Client: What is the target, and where does the binder sit?

Consultant: It is a cyclic nucleotide-binding domain-containing protein from Rhodospirillales, possibly just one domain of it. The site spans several helices and neighbouring strands and loops.

Client: We start from an 84-residue minibinder.

Target: MNYGITVALLRRVPIFASMEAGALKLLAFSSTYLTVDDGEIICHEGDASDGVYVIEAGKVEVLVERGDTRVRVAVVGPNEVVGEMAVILSQPRSATLKALGPGRLVKIDADIFLSTVTGNAESALGVLRILCARLNGMLRRYEDLSRRLDHPG

Starting binder: SKKSLEEAFAEVAKSDNPNAPPVKVTVPEITDADAYMMGIKPGQRKQLKLKLKSGNYLVIEFELSKDGKSLTLTAYIEKNPDKQ

Folding the sequences together gives this model.
Amino acid sequence: MNYGITVALLRRVPIFASMEAGALKLLAFSSTYLTVDDGEIICHEGDASDGVYVIEAGKVEVLVERGDTRVRVAVVGPNEVVGEMAVILSQPRSATLKALGPGRLVKIDADIFLSTVTGNAESALGVLRILCARLNGMLRRYEDLSRRLDHPG
Amino acid sequence: SKKSLEEAFAEVAKSDNPNAPPVKVTVPEITDADAYMMGIKPGQRKQLKLKLKSGNYLVIEFELSKDGKSLTLTAYIEKNPDKQ
Repeated sequence: MNYGITVALLRRVPIFASMEAGALKLLAFSSTYLTVDDGEIICHEGDASDGVYVIEAGKVEVLVERGDTRVRVAVVGPNEVVGEMAVILSQPRSATLKALGPGRLVKIDADIFLSTVTGNAESALGVLRILCARLNGMLRRYEDLSRRLDHPG
Repeated sequence: SKKSLEEAFAEVAKSDNPNAPPVKVTVPEITDADAYMMGIKPGQRKQLKLKLKSGNYLVIEFELSKDGKSLTLTAYIEKNPDKQ
């Protein structure tokens, strides 16, 4: 296994980008590669959160149960991470992840990821930056919607 | 407000001051995708502790309203009891 390729992938993902080289190598060493087929379920909503997924190739649908149906709330692609918040918050999977076409994923062990994120100051700042960026995006969208409603013109 | 959330939370983290007042932000009208990206479901309350360079913790509390539309985050510094 070439850990350098895995480390390079992790450096392209914002939550990992600020981590020290030693932390990235540990994450890469503890990770496994998954090849998935179109329509393959990666994890189910409610499952124990045993890992964090980074997408190397392909796309993944994020599906949430709404009554008797599944609703696709997001599609994530290469260099993106999914399932990290469930691990960070120590909770079950909040969505079903389903491959959209064939793909390759890197699965990072949940315990190693959590200890790396919580045990390293630079990693903690990386998590903070991601949370702030997500909140800021939500606020910008809300402010844009409010402005449109205030100017019905 | 004019100050971004990133600036407000960064100030809390950089302060490294357990006595500083918490910073609290409520974001209305979030989507199911937003909730997923934050790892929280309607009616849940969660807490995350992130270790800082000083050894103290940045604590982030998450709360999503029962209707799933209003997300509240509260951030503050907690002193590490094992640090001298």

How should I read the results?

Consultant: All structures and binding outcomes here are computed estimates, and none has been measured. Each round edits the binder and is compared with the working design, the best so far.

Client: What does M38V do?

Consultant: It is expected to hurt. In the binder's second helix, M38 lies against target L131, R134, L135 and M138. Valine only grazes M85, L89 and M138, probably because it is too short to fill that space. The starting binder remains the working design.

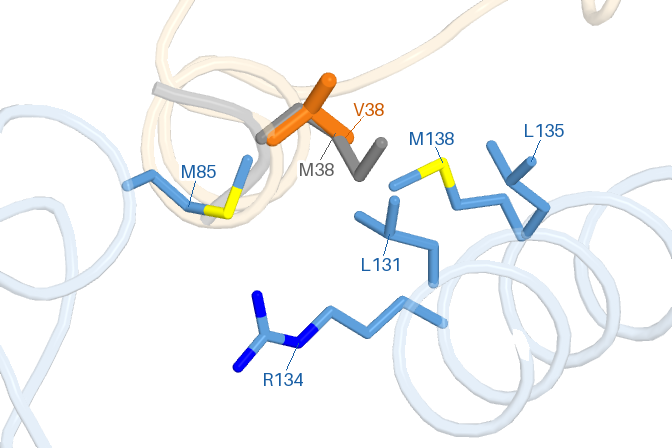
M38V near target M85, L131, R134, L135 and M138, with the old side chain gray, the new one orange and target residues blue. Dashes in these pictures mark polar contacts in a single prediction; the text follows the consensus of the predictions, so the two can differ.

Client: And G39S/I40Y/K49E?

Consultant: The predicted effect is negative, so all are dropped. In the binder's loop, S39 meets target M85 and A86 but lacks glycine's backbone hydrogen bond to Q91, while Y40 newly reaches target L89. On the second strand, E49 loses lysine's faint touch on target T118. No single edit can be blamed.

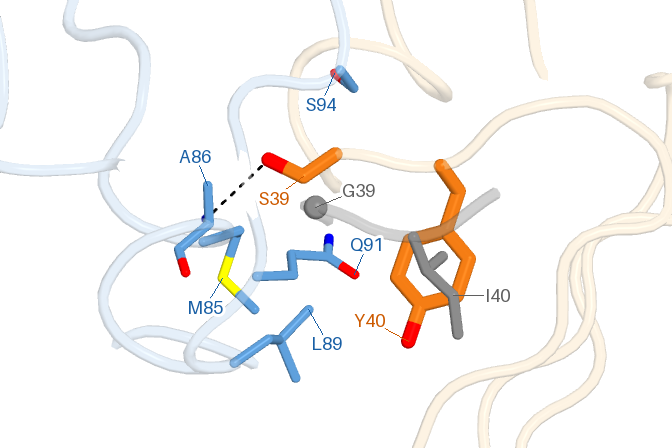
G39S and I40Y with target M85, A86, L89, Q91 and S94.

Client: How about M38I?

Consultant: This is expected to hurt and is set aside. Of methionine's target partners, isoleucine keeps only M138, and binder M37 loses its backbone hydrogen bond to target R134. Hydrophobicity alone seems insufficient without methionine's flexible reach.

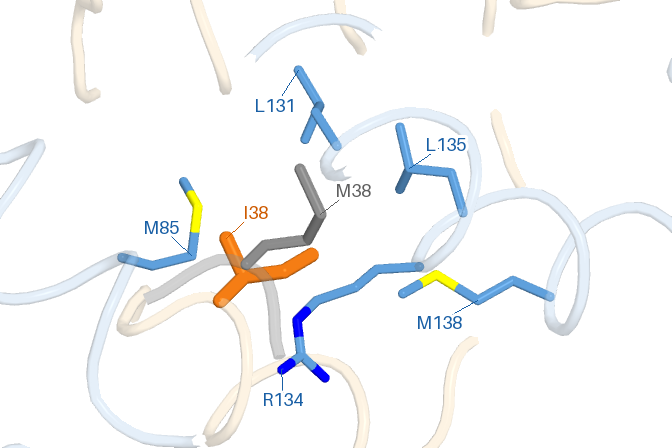
M38I with target M85, L131, R134, L135 and M138.

Client: What comes of L5M/A33Y/Y36L?

Consultant: Little change is predicted, so the working design stands. M5, in the binder's first helix, adds target C132 to L135. In the second helix, L36 trades target V62 and A95 for V64 and S94, while Y33 picks up V62 and A74. The new tyrosine may partly replace the old.

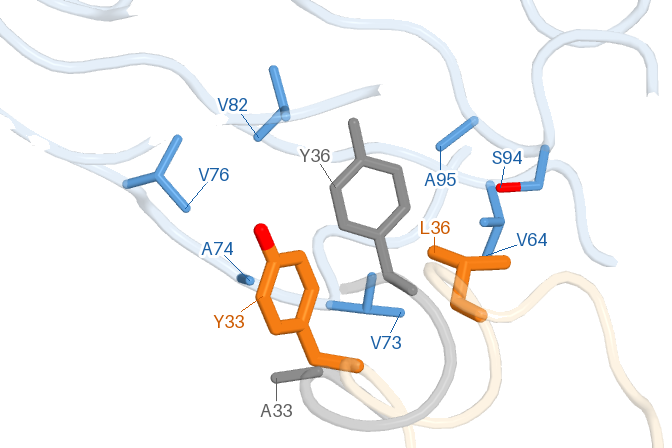
Y36L and A33Y with target V64, V73, A74, S94 and A95.

Client: And L58V, on the third strand?

Consultant: The predicted effect is neutral, and leucine stays. Valine no longer reaches target L128, but binder I60 now does, which may compensate.

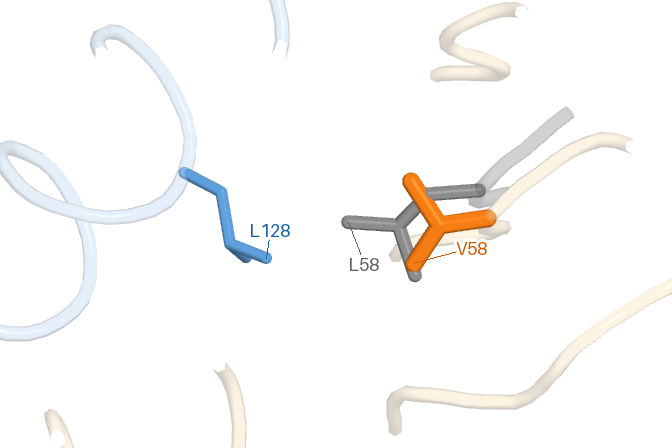
L58V with target L128.

Client: What about M38D?

Consultant: Expect it to hurt; methionine is retained. Aspartate leaves methionine's contacts for target A86, and binder M37 and G39 lose their backbone hydrogen bonds to target R134 and Q91. A short, charged side chain is probably ill suited to this largely oily patch.

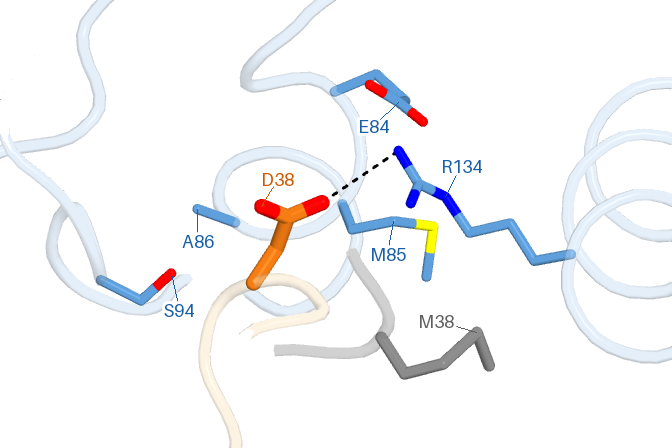
M38D with target E84, M85, A86, S94 and R134, the old binder laid onto the new pose.

Client: How does G39H/K41Y/L73V fare?

Consultant: It is expected to make little difference and is not kept. Binder H39 reaches target A86, L89 and S94, and hydrogen-bonds to Q91 and the P92 backbone. Nearby, Y41 gives up lysine's salt bridge to target E45. On the binder's fourth strand, V73 still meets target L135. Gains and losses may cancel.

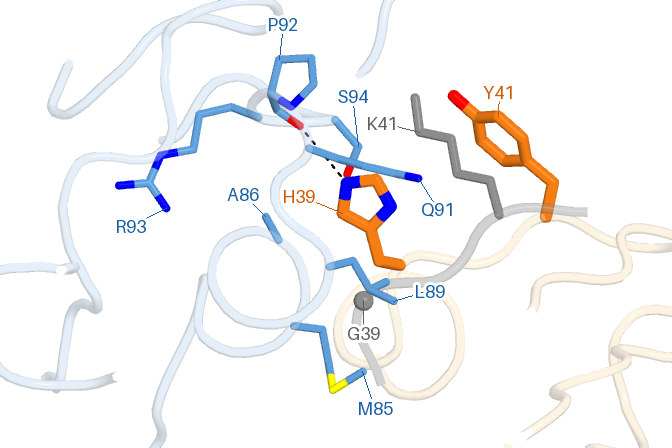
G39H and K41Y with target A86, L89, Q91, P92 and S94.

Client: What does K46L do?

Consultant: It is expected to help, and it enters the working design. On the binder's second strand, lysine rests against target L89; leucine covers both L89 and Q91. The hydrogen bond to Q91 also passes from binder G39 to Q44. An uncharged, nonpolar side chain plausibly makes a better neighbour for the target's leucine.

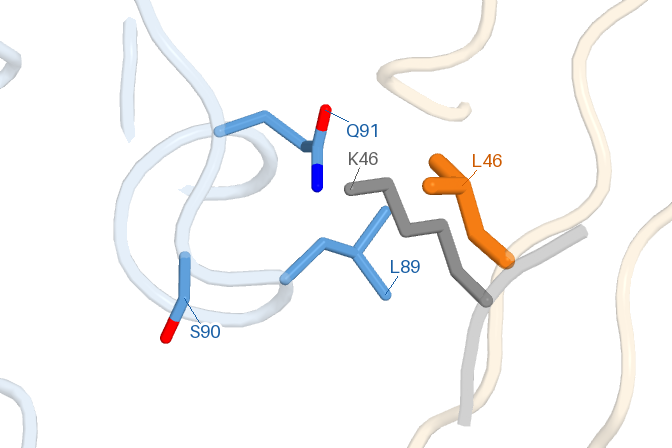
K46L with target L89, S90 and Q91.

Client: And L52R, along the same strand?

Consultant: Here the predicted effect is negative, so leucine remains. Neither side chain touches the target consistently, and the contacts do not explain the result.

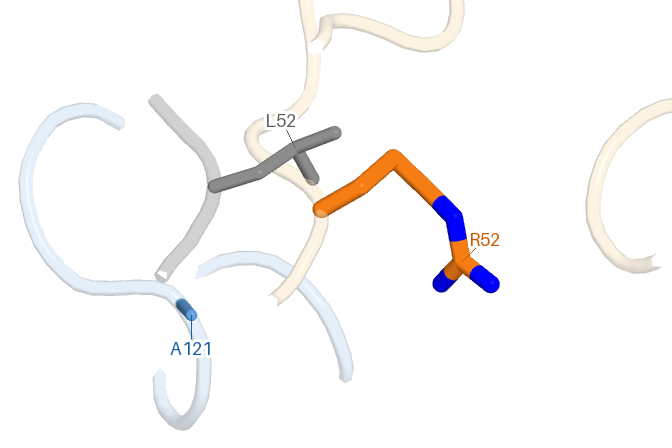
L52R with target A121.

Client: What about T26A/V27I/Q44S?

Consultant: Together they are expected to hurt, and none is adopted. On the binder's first strand, position 26 still only brushes target L139, and I27 keeps valine's contacts with M138 and L139. Binder S44 loses the hydrogen bond to target Q91. That is a plausible cause, though no variant isolates it.

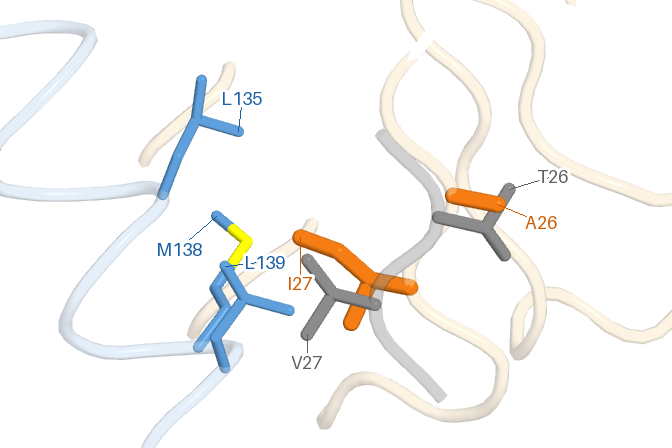
V27I and T26A with target L135, M138 and L139.

Client: How does A10L come out?

Consultant: Its predicted effect is positive, so it joins K46L in the working design. Alanine in the binder's first helix has no lasting target contact, whereas leucine reaches target L128. The larger side chain likely extends the hydrophobic surface beside binder F9.

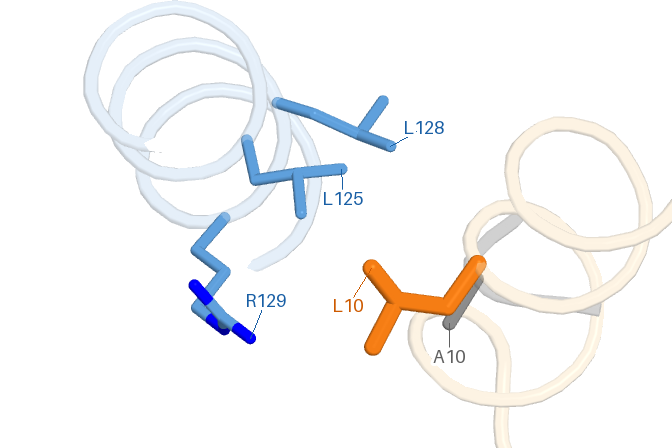
A10L with target L125, L128 and R129.

Client: And I30L/L48I/E63D?

Consultant: That set is expected to hurt badly and is discarded. Binder L30, in a loop, still meets target M138. On the strands, I48 adds target L89 to I88, and position 63 stays out of contact. Elsewhere, binder M37 loses its hydrogen bond to target R134, and binder L71 leaves M138. This round cannot separate the edits.

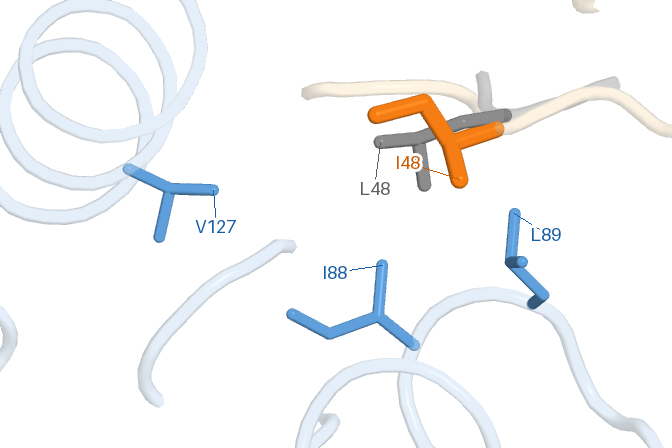
L48I with target I88, L89 and V127.

Client: What happens with Y36Q?

Consultant: The predicted effect is strongly negative, so tyrosine stays. In the working design it lies against target V62 and A95 and hydrogen-bonds to the G83 backbone. Glutamine instead touches V64 and bonds to E45 and S94, while binder K41 loses its salt bridge to E45. Since leucine is tolerated here alongside A33Y, the likely need is hydrophobic cover, which polar bonds do not replace.

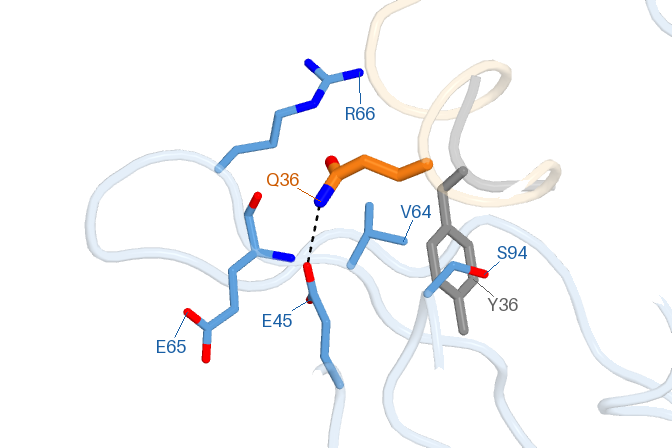
Y36Q with target E45, V64, E65, R66 and S94, the old binder laid onto the new pose.

Client: And I30L by itself?

Consultant: It is expected to hurt a great deal, and isoleucine is kept. I30 sits against target M138, which leucine barely reaches. Again the binder loses M37's bond to target R134 and L71's contact with M138. This edit could account for the earlier combined loss, perhaps because isoleucine's branching holds the loop and adjoining helix in place.

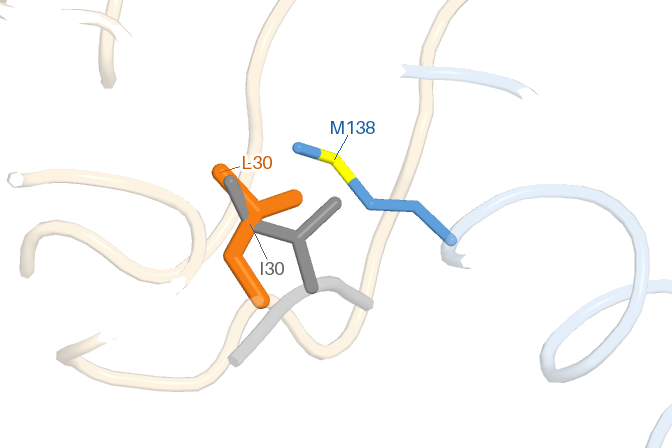
I30L with target M138.

Client: What about L50V?

Consultant: A negative effect is predicted, leaving the working design unchanged. Valine, on the binder's second strand, keeps leucine's contact with target A124 and adds T118, so the contacts offer no clear explanation.

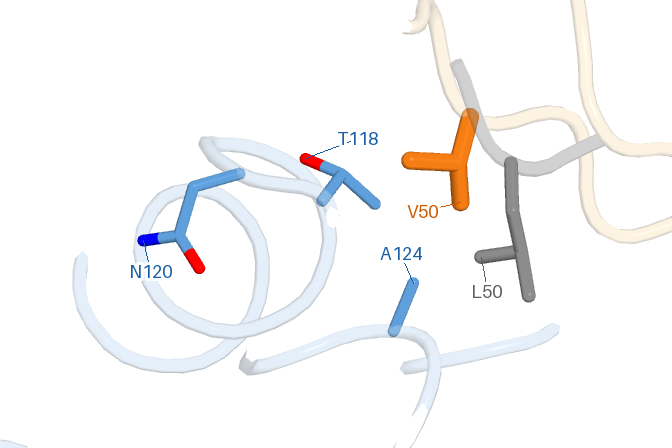
L50V with target T118, N120 and A124.

Client: And L64A/S70L/K83A?

Consultant: These are expected to help and become part of the working design. The positions lie on the binder's third and fourth strands and its tail, and none has a stable target contact before or after. Binder A33 settles against target V73, while binder L71 leaves M138. The benefit may be indirect, and no single edit earns the credit.

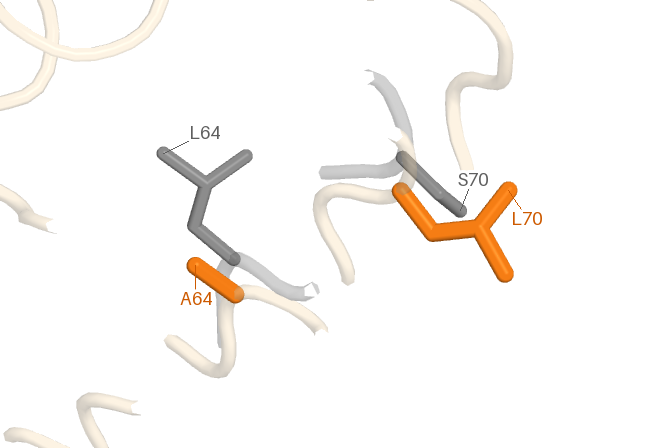
L64A and S70L, with no target residue close enough to be drawn.

Client: Which design is best overall?

Consultant: The one carrying A10L/K46L/L64A/S70L/K83A. It is predicted to bind far better than the start, and its modelled interface is confident. In this model, binder L10 rests against target R129.

Final binder: SKKSLEEAFLEVAKSDNPNAPPVKVTVPEITDADAYMMGIKPGQRLQLKLKLKSGNYLVIEFEASKDGKLLTLTAYIEKNPDAQ

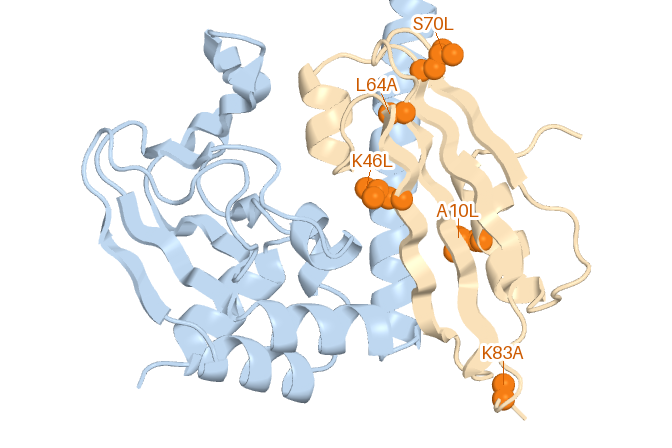
The whole final complex, with the target pale blue, the binder pale orange and side chains that differ from the start as orange spheres.

Client: So what does this target want from a binder?

Consultant: The predictions favor hydrophobic side chains of the right shape along the target's helices: methionine at binder 38 against L131, R134, L135 and M138, isoleucine at 30 near M138, leucine at 46 against L89, and leucine at 10 near L128 and R129. They also favor tyrosine at binder 36 over target V62 and A95, and leucine over valine at 50.

Binder F9 and F62 add aromatic packing. Salt bridges join binder E6, D32, D34 and K41 to target R129, R66, R141 and E45 respectively, and binder Q44 bonds to target Q91, though none of these is tested alone.

The predictions argue against branched or acidic replacements at binder 38, glutamine at 36, leucine at 30 and arginine at 52. Even a swap between similar side chains can be costly, and added contacts do not guarantee better predicted binding.